A tryptophan on one of the target's helices lies within the site considered here, on a nuclear transport factor 2 family protein from Sphingomonadaceae. Acidic residues, a leucine and a lysine share its helical stretch, while nearby strands and a short loop contribute further aromatic and acidic side chains.

Target sequence: MPEEPFTPAEMERLRDLLVRDEIMQCLYRYARGLDRHDDDLIASAFWPDAEVNYLEDFSGPRDPFVDWGNELHESKYEIHQHHLTTQNIDVDGDVAHVESYVIYMLRSPEKLQYLGSGRYIDKCERRDGVWRIALREFVPEMRIAVEDGSSYERADPPGPSFWDRRDISYQRPMRRRNGEE

Starting nanobody (VHH) sequence: QWQLVESGGGLVQAGGSLRLSCTASGRKFYFLAIGWYRQTAGNEREWVAYIASSGTTNYADSVKGRFTISRDNAKNTVYLQMNSLKPEDTAVYYCAAGIIMFGDLDDPDEYDSWGQGTPVTVSS

The two are predicted to dock like this:
Amino acid sequence: MPEEPFTPAEMERLRDLLVRDEIMQCLYRYARGLDRHDDDLIASAFWPDAEVNYLEDFSGPRDPFVDWGNELHESKYEIHQHHLTTQNIDVDGDVAHVESYVIYMLRSPEKLQYLGSGRYIDKCERRDGVWRIALREFVPEMRIAVEDGSSYERADPPGPSFWDRRDISYQRPMRRRNGEE
Amino acid sequence: QWQLVESGGGLVQAGGSLRLSCTASGRKFYFLAIGWYRQTAGNEREWVAYIASSGTTNYADSVKGRFTISRDNAKNTVYLQMNSLKPEDTAVYYCAAGIIMFGDLDDPDEYDSWGQGTPVTVSS
Repeated sequence: MPEEPFTPAEMERLRDLLVRDEIMQCLYRYARGLDRHDDDLIASAFWPDAEVNYLEDFSGPRDPFVDWGNELHESKYEIHQHHLTTQNIDVDGDVAHVESYVIYMLRSPEKLQYLGSGRYIDKCERRDGVWRIALREFVPEMRIAVEDGSSYERADPPGPSFWDRRDISYQRPMRRRNGEE
Repeated sequence: QWQLVESGGGLVQAGGSLRLSCTASGRKFYFLAIGWYRQTAGNEREWVAYIASSGTTNYADSVKGRFTISRDNAKNTVYLQMNSLKPEDTAVYYCAAGIIMFGDLDDPDEYDSWGQGTPVTVSS
């Protein structure tokens, strides 16, 4: 017996889930791109005419924002990670309003460490079947500064972590680190 | 990294004015926050003013109403206009620059690059 087709209501819910996944993956491309210094990946999360606002620290369109983010992280930090957590996505046609919580971890070359939190407040737009950020407002909320008194010895730099395509996360197909086993 | 060059210091009578300049080379200037600091012999550097990349400004209480910070992005330059100068404004003046996110712009540890300093002497 053939399976029953999805009802119109079920099809609408499935389309909504696909949209939510595309938006989520868009925001993950941003976080990965930032943490790997992958300019194309960062830019792929935003429309070229996107407005990006980080309070007094940056305001402008996409391409200057990509440059600013990389200069900031390269000039100040030897390790940085952005972890997107809870997301609230409100889809209305070709527009979505997204609240993404972020926890970020930073370490300076002087071994000062920070754990911070905030929210990305994004208006995403669908254009030609593709979802990207059209407006971003960053809302910083907390930052804890911890001097390095850690009981753990960490590599400096951590290997094999790279801010270019040498990073193992780009390897396709992935192989064991030595490429032999 | 930015190379910063201060200029405009010198000797001036109390009540007079000077304009200091800080020119940054080799970088996209509009990303930068710029701070002015001053230092007298035997003392820590004192924050004077900052201008954020957005153009937002702030001043130490000791100079409010007398000093004005401004920027000219076309010339990669920040100015510190110092009016109604007093003998206690005598110091070596330094500019500092950095790309800063969510840091205190009056904290010298937030800045990545520093100029060599320009001396200012205010005679009574």

All structures and outcomes below came from predictions of the interface, and no affinity was measured. Residues are numbered sequentially along each chain, without an antibody numbering scheme.

In the starting model, the binder's CDR1 lay against target Pro64, Asp67, Trp68 and Glu71, and CDR2 met target Glu56 and Asp57. CDR3 stretched from target Leu72 and Lys76 to the strand residues Tyr54, Phe138 and Pro140. Each trial was built on, and compared with, the current lead, initially this starting design.

Trial 1 combined T56K+F102K. Binder Thr56, in CDR2, had rested against target Glu56, while Phe102, in CDR3, had touched target Phe138 and Pro140 and hydrogen-bonded through its backbone to Asp57. The pair was expected to hurt. The binder could not be placed reliably, so no new contacts could be assigned. A charge facing nonpolar strand residues was a plausible cause, although neither substitution was tested alone.

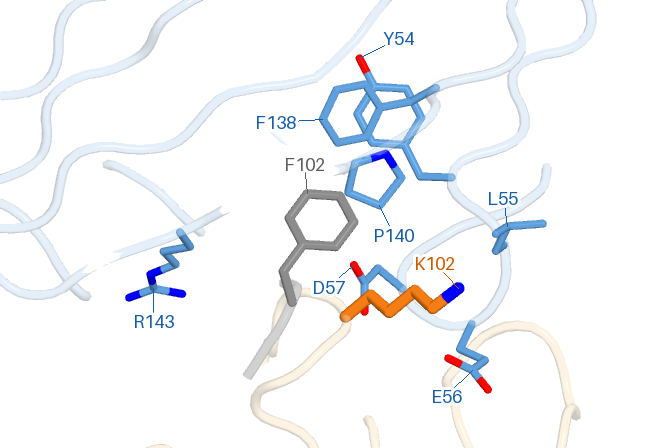
F102K is shown with the old side chain in gray, the new in orange, and target residues including Asp57, Phe138 and Pro140 in blue. Here and below, any dashes link polar atoms that lie close in one sampled model; a bond that most other predictions lack is treated as absent in the text.

In trial 2, S53K+F102M replaced the same phenylalanine along with CDR2 Ser53, which had hydrogen-bonded to the backbone of target Glu56 and Asp57. Little difference was expected, and the current lead stayed. Binder Met102 kept the phenylalanine's contacts, suggesting that a flexible nonpolar chain could stand in for the ring. Binder Lys53 reached target Phe58, while its neighbor Ser54 lost its hold on target Glu56.

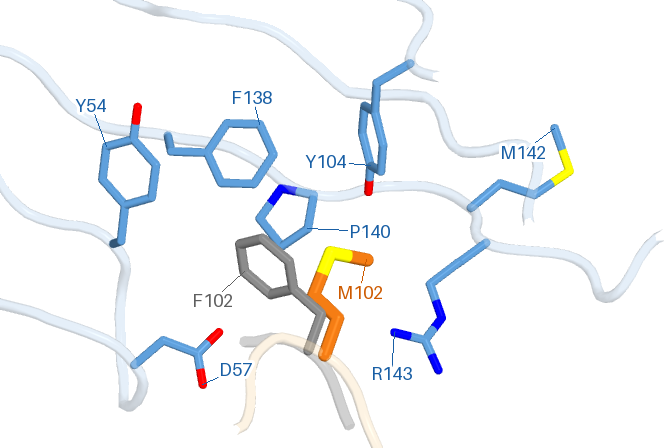
F102M is shown with target Asp57, Phe138, Pro140 and nearby residues.

Trial 3 introduced I99Q+F102I into CDR3, where Ile99 had lain against target Glu71 and Leu72, and Phe102 against target Phe138 and Pro140. These substitutions were expected to hurt, and the model gave no dependable arrangement of the complex. A polar amide may have suited the target leucine poorly, or the branched isoleucine may have fitted the strands badly.

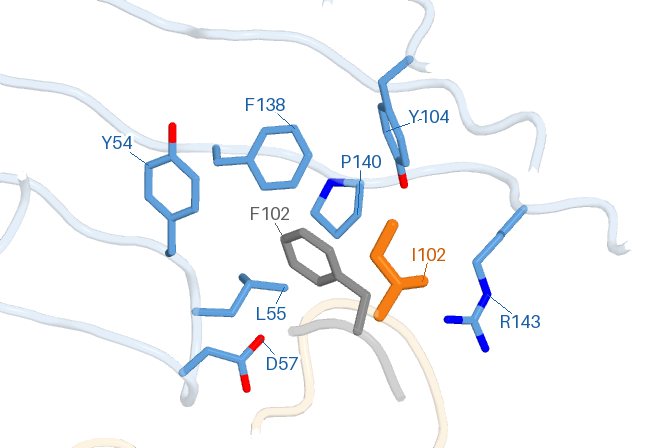
F102I appears beside target Tyr54, Asp57, Phe138 and Pro140.

Trial 4 tested K28R in CDR1, where the lysine had formed a salt bridge with target Asp67. The substitution was expected to be neutral and was not kept. Arginine touched the same aspartate without the salt bridge, which suggested that this particular ion pair contributed little.

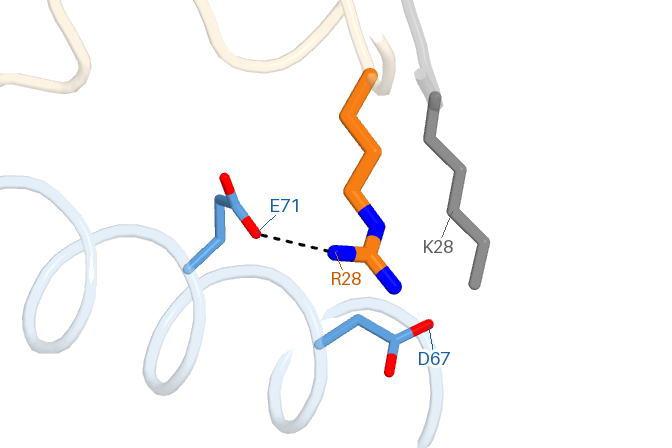
K28R is shown with target Asp67 and Glu71.

For trial 5, S53F+I99G altered binder Ser53, a partner of the target backbone at Glu56 and Asp57, and binder Ile99, which had contacted target Glu71 and Leu72. The combination was expected to hurt. No trustworthy binding geometry emerged. Glycine removed a side chain from the helix contact and phenylalanine added bulk beside the loop, and either could have been responsible.

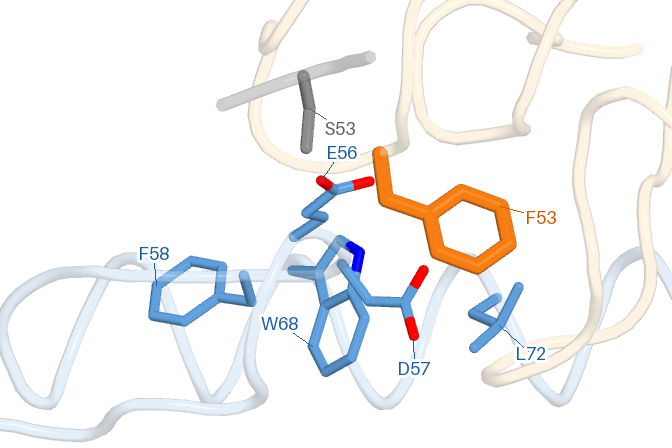
S53F is drawn with target Glu56, Asp57, Phe58, Trp68 and Leu72.

Trial 6 made the substitution L105Y in CDR3, at a leucine that had only grazed target Glu56. It was expected to help, and the variant became the current lead. Binder Tyr105 lay against target Glu56 and hydrogen-bonded to Asp57. Binder Tyr50 also gained a hydrogen bond to target Glu56, and binder Phe102 reached target Tyr104. Tyrosine probably suited this acidic spot by offering both a flat packing surface and a hydroxyl donor.

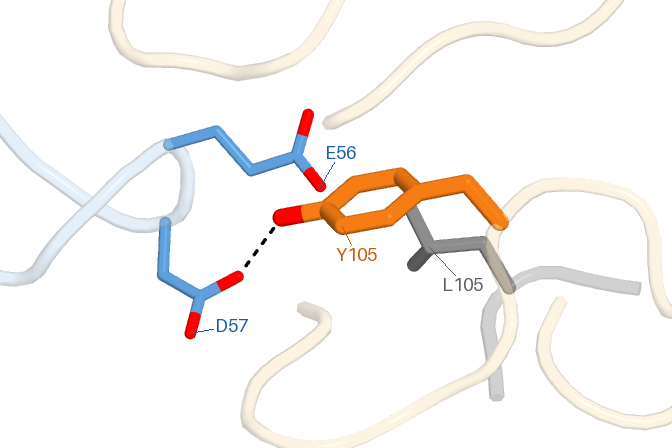
L105Y is shown next to target Glu56 and Asp57.

Trial 7 paired I99V+M101F in CDR3. Ile99 had touched target Glu71 and Leu72, with a backbone hydrogen bond to Lys76, and binder Met101 had sat among target Tyr54, Asp57, Trp68, Leu72 and Phe138. Together they were expected to help, and both were carried forward. Binder Val99 added target Trp68 to its contacts, while Phe101 exchanged target Asp57 for Tyr104. Binder Phe102 shifted from target Tyr104 and Phe138 to Met142. A ring at position 101 plausibly matched the aromatic surroundings better, but the credit could not be divided between the substitutions.

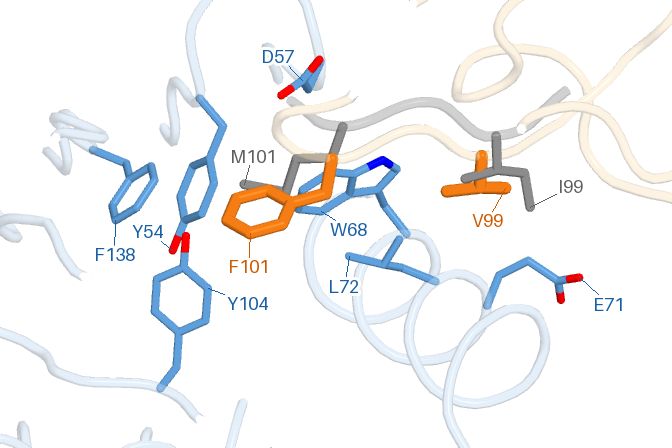
I99V+M101F is shown among target Tyr54, Trp68, Glu71, Leu72, Tyr104 and Phe138.

In trial 8, A52R replaced a CDR2 alanine that had rested on target Glu56. The change was expected to hurt. Arginine kept that contact and formed a salt bridge with target Asp57, and binder Thr56 gained a hydrogen bond to target Glu56. However, binder Ser54 and Tyr105 stopped packing against that glutamate, and Ser54 lost a hydrogen bond to its backbone. The long side chain apparently disturbed more than its charge repaid.

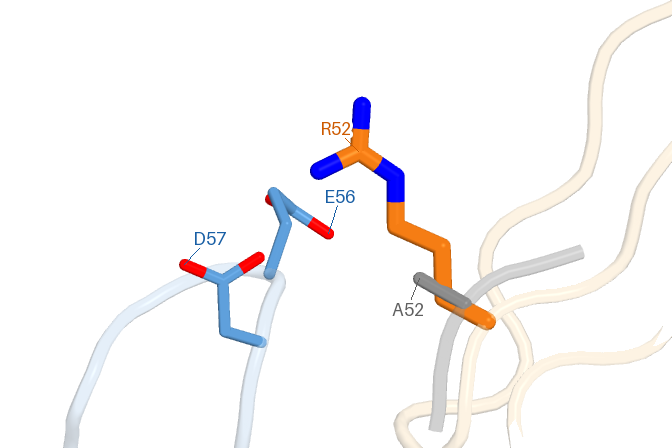
A52R appears with target Glu56 and Asp57.

Trial 9 examined D112S, at a CDR3 aspartate that had formed a salt bridge with target Lys76. It was expected neither to help nor to hurt, and the aspartate was retained. Serine made no lasting contact with the target, so the bridge seemed dispensable, as ion pairs exposed to water often are.

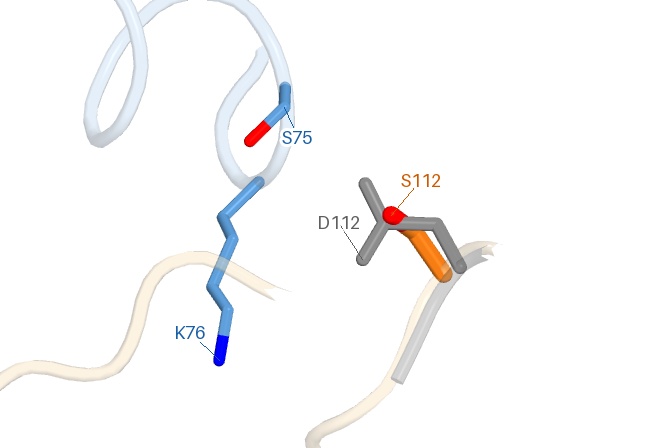
D112S is shown with target Ser75 and Lys76.

Trial 10 returned, with A52H, to the binder alanine beside target Glu56. Histidine was expected to hurt. It still touched the glutamate, but binder Ser54 no longer packed there. Taken with the arginine result, this suggested limited room at position 52.

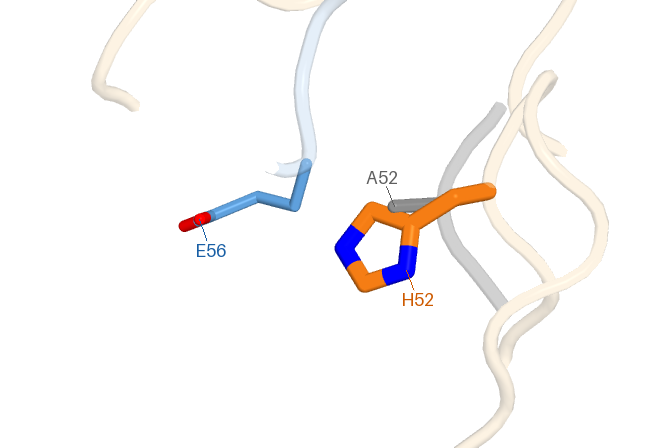
A52H is drawn beside target Glu56.

In trial 11, I100Y changed a CDR3 isoleucine that had only brushed target Asp57, Trp68 and Leu72. This substitution was expected to hurt. Tyrosine engaged those residues no more closely, and target Lys76 lost both its hydrogen bond to the backbone of binder Val99 and its salt bridge with binder Glu110. The larger ring may have shifted CDR3 while adding no useful contact of its own.

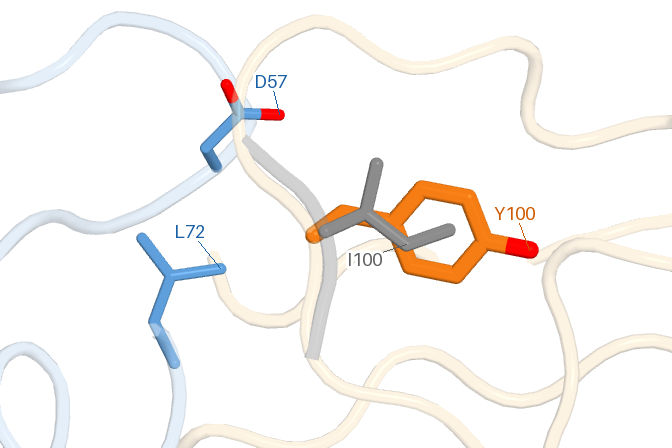
I100Y is shown with target Asp57 and Leu72.

Trial 12 tested F31V in CDR1, where the phenylalanine had lain across target Asp67, Trp68 and Glu71. Valine was expected to help and entered the current lead. It kept the same partners, while binder Tyr30 gained packing against target Asp67, and binder Tyr50 against target Glu56. Hydrogen bonds from binder Ser53 to target Asp57 and from binder Phe102 to target Arg143 were lost. The smaller side chain perhaps let CDR1 settle more comfortably on the helix.

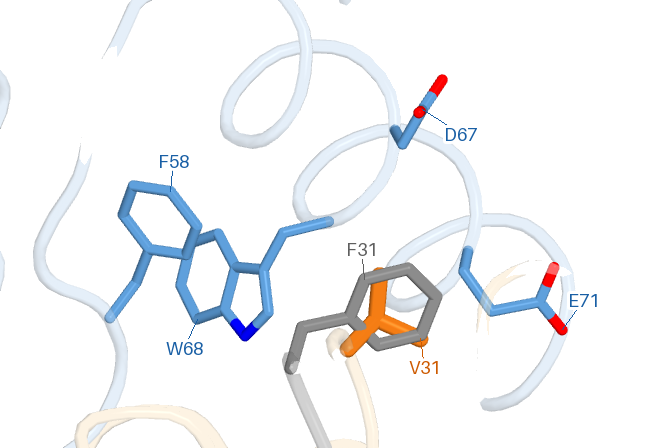
F31V appears among target Phe58, Asp67, Trp68 and Glu71.

Trial 13 applied Y105L to the CDR3 tyrosine that had packed against target Glu56 and hydrogen-bonded to Asp57. The return to leucine was expected to hurt greatly. Leucine scarcely reached the glutamate, binder Tyr50 lost its packing there, and the backbone of binder Val99 lost its bond to target Lys76. The tyrosine therefore seemed to support contacts beyond its own.

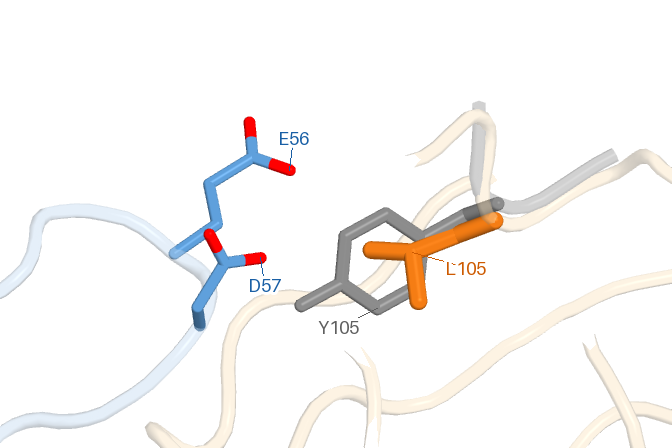
Y105L is shown next to target Glu56 and Asp57.

In trial 14, T56S removed a methyl group from the CDR2 threonine lying against target Glu56. No appreciable change was expected, and threonine stayed. Serine maintained the contact, so the methyl group probably mattered little.

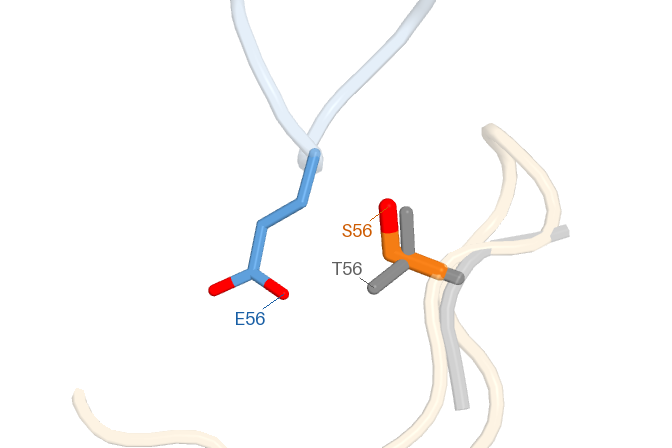
Binder substitution T56S is drawn with target Glu56.

Trial 15 combined Y30H+Y105F. In CDR1, Tyr30 had touched target Pro64 and Asp67 and hydrogen-bonded to the latter, while binder Tyr105 had engaged target Glu56 and Asp57. The two together were expected to hurt. Binder His30 preserved its predecessor's contacts, whereas Phe105 touched both acidic residues without a hydrogen bond. Binder Tyr50, Ala52 and Ser54 also lost interactions with target Glu56. The missing hydroxyl at position 105 was the likelier cause, though the trial did not isolate it.

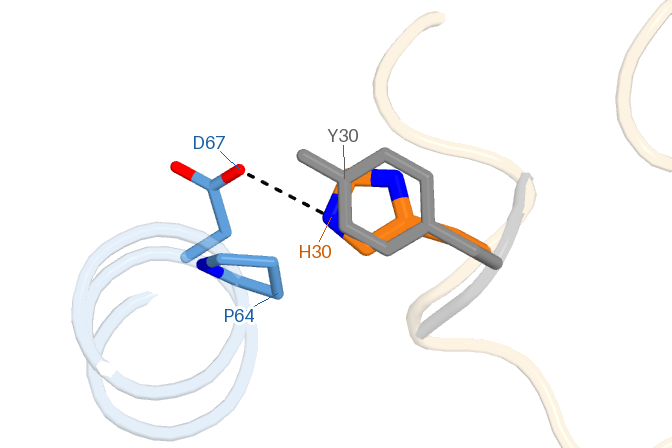
Y30H is shown with target Pro64 and Asp67.

Trial 16 introduced F102Y. This CDR3 phenylalanine had by then been lying along target Pro140, Glu141, Met142 and Arg143, with its backbone bonded to Asp57. The expected effect was negligible, leaving the current lead in place. Tyrosine kept the backbone bond and the contacts with target Pro140 and Arg143, but not the others. The position appeared to accept some variation among large side chains.

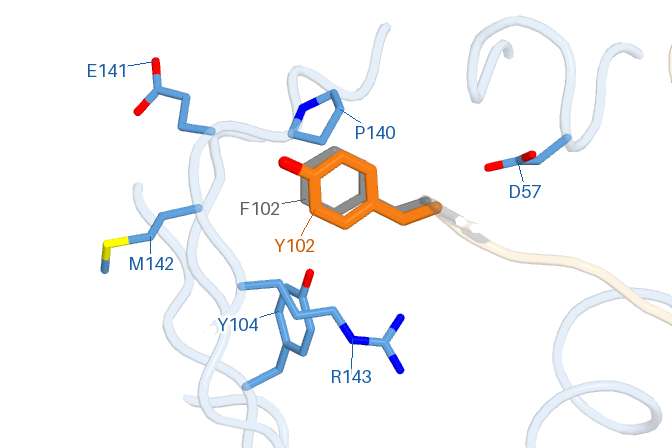
F102Y appears with target Asp57, Tyr104 and Pro140 through Arg143.

In trial 17, S54Y+Y105V changed both CDR2 and CDR3. Binder Ser54 had hydrogen-bonded to the backbone of target Glu56 and touched Glu56 and Phe58, while binder Tyr105 had met target Glu56 and Asp57. The pair was expected to hurt severely. The new tyrosine lay along target Phe58 through Pro61 and against Pro64, and binder Val105 had no stable partner. Binder Tyr50 and Ala52 also parted from target Glu56. Losing so much of the grip on this glutamate was the probable cause, and either substitution could have contributed.

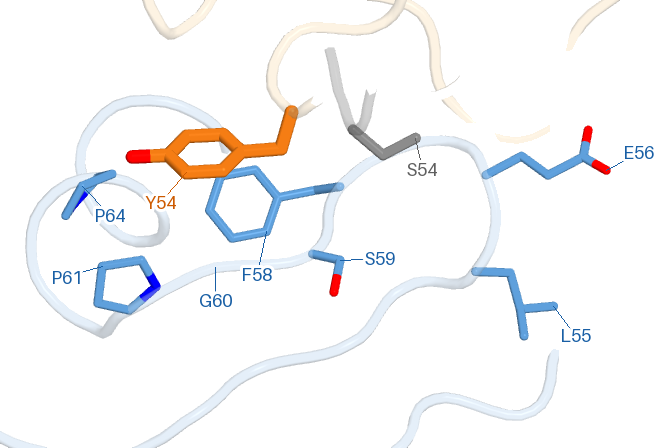
S54Y is shown with target Glu56, Phe58 through Pro61, and Pro64.

Trial 18 paired Y50N+D112Q. In CDR2, Tyr50 had packed against and hydrogen-bonded to target Glu56, and binder Asp112 had formed its salt bridge with target Lys76. The substitutions were expected to make little difference and were not adopted. Binder Asn50 made no persistent contact, Gln112 simply touched the target lysine, and binder Ser54 lost its backbone-to-backbone bond with target Glu56. The contacts did not explain why these losses were tolerated.

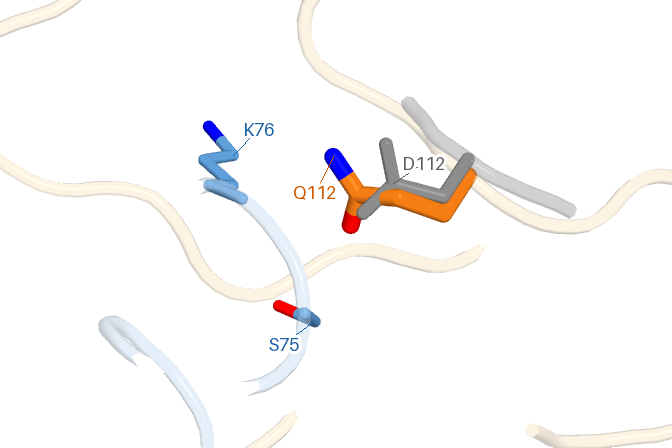
D112Q is drawn with target Ser75 and Lys76.

The best design overall was the one from trial 12, carrying F31V+I99V+M101F+L105Y. Its predicted interface ranked far above that of the starting design and was modelled with moderate confidence.

Final nanobody sequence: QWQLVESGGGLVQAGGSLRLSCTASGRKFYVLAIGWYRQTAGNEREWVAYIASSGTTNYADSVKGRFTISRDNAKNTVYLQMNSLKPEDTAVYYCAAGVIFFGDYDDPDEYDSWGQGTPVTVSS

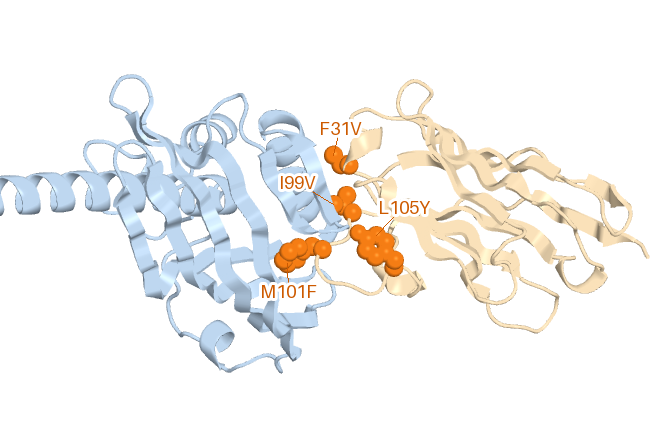
The whole final complex is shown with the target in pale blue, the binder in pale orange, and side chains that differ from the start as orange spheres.

Taken together, the predictions favored a binder that held target Glu56 and Asp57 while covering the nonpolar surface around target Trp68. The clearest preference was for tyrosine at binder position 105, providing a ring against the glutamate and a hydrogen bond to the aspartate. Small CDR2 residues surrounded the same glutamate: alanine at 52, serine at 54, and threonine or serine at 56. On the helix, valine was favored over phenylalanine at binder position 31, and binder Val99 and Phe101 were favored as a pair, with the ring among target Tyr54, Trp68, Leu72, Tyr104 and Phe138. Binder position 102 accommodated phenylalanine, tyrosine or, in a paired trial, methionine near target Pro140.

The predictions disfavored bulky residues at binder position 52, tyrosine at 100, and every variant that replaced Tyr105. They also disfavored combinations containing glutamine or glycine at 99, or lysine or isoleucine at 102, although those effects were not isolated. The salt bridges from binder Lys28 and Asp112 could each be lost at little predicted cost, so fit and well-placed hydrogen bonds appeared to matter more than pairing the target's charges.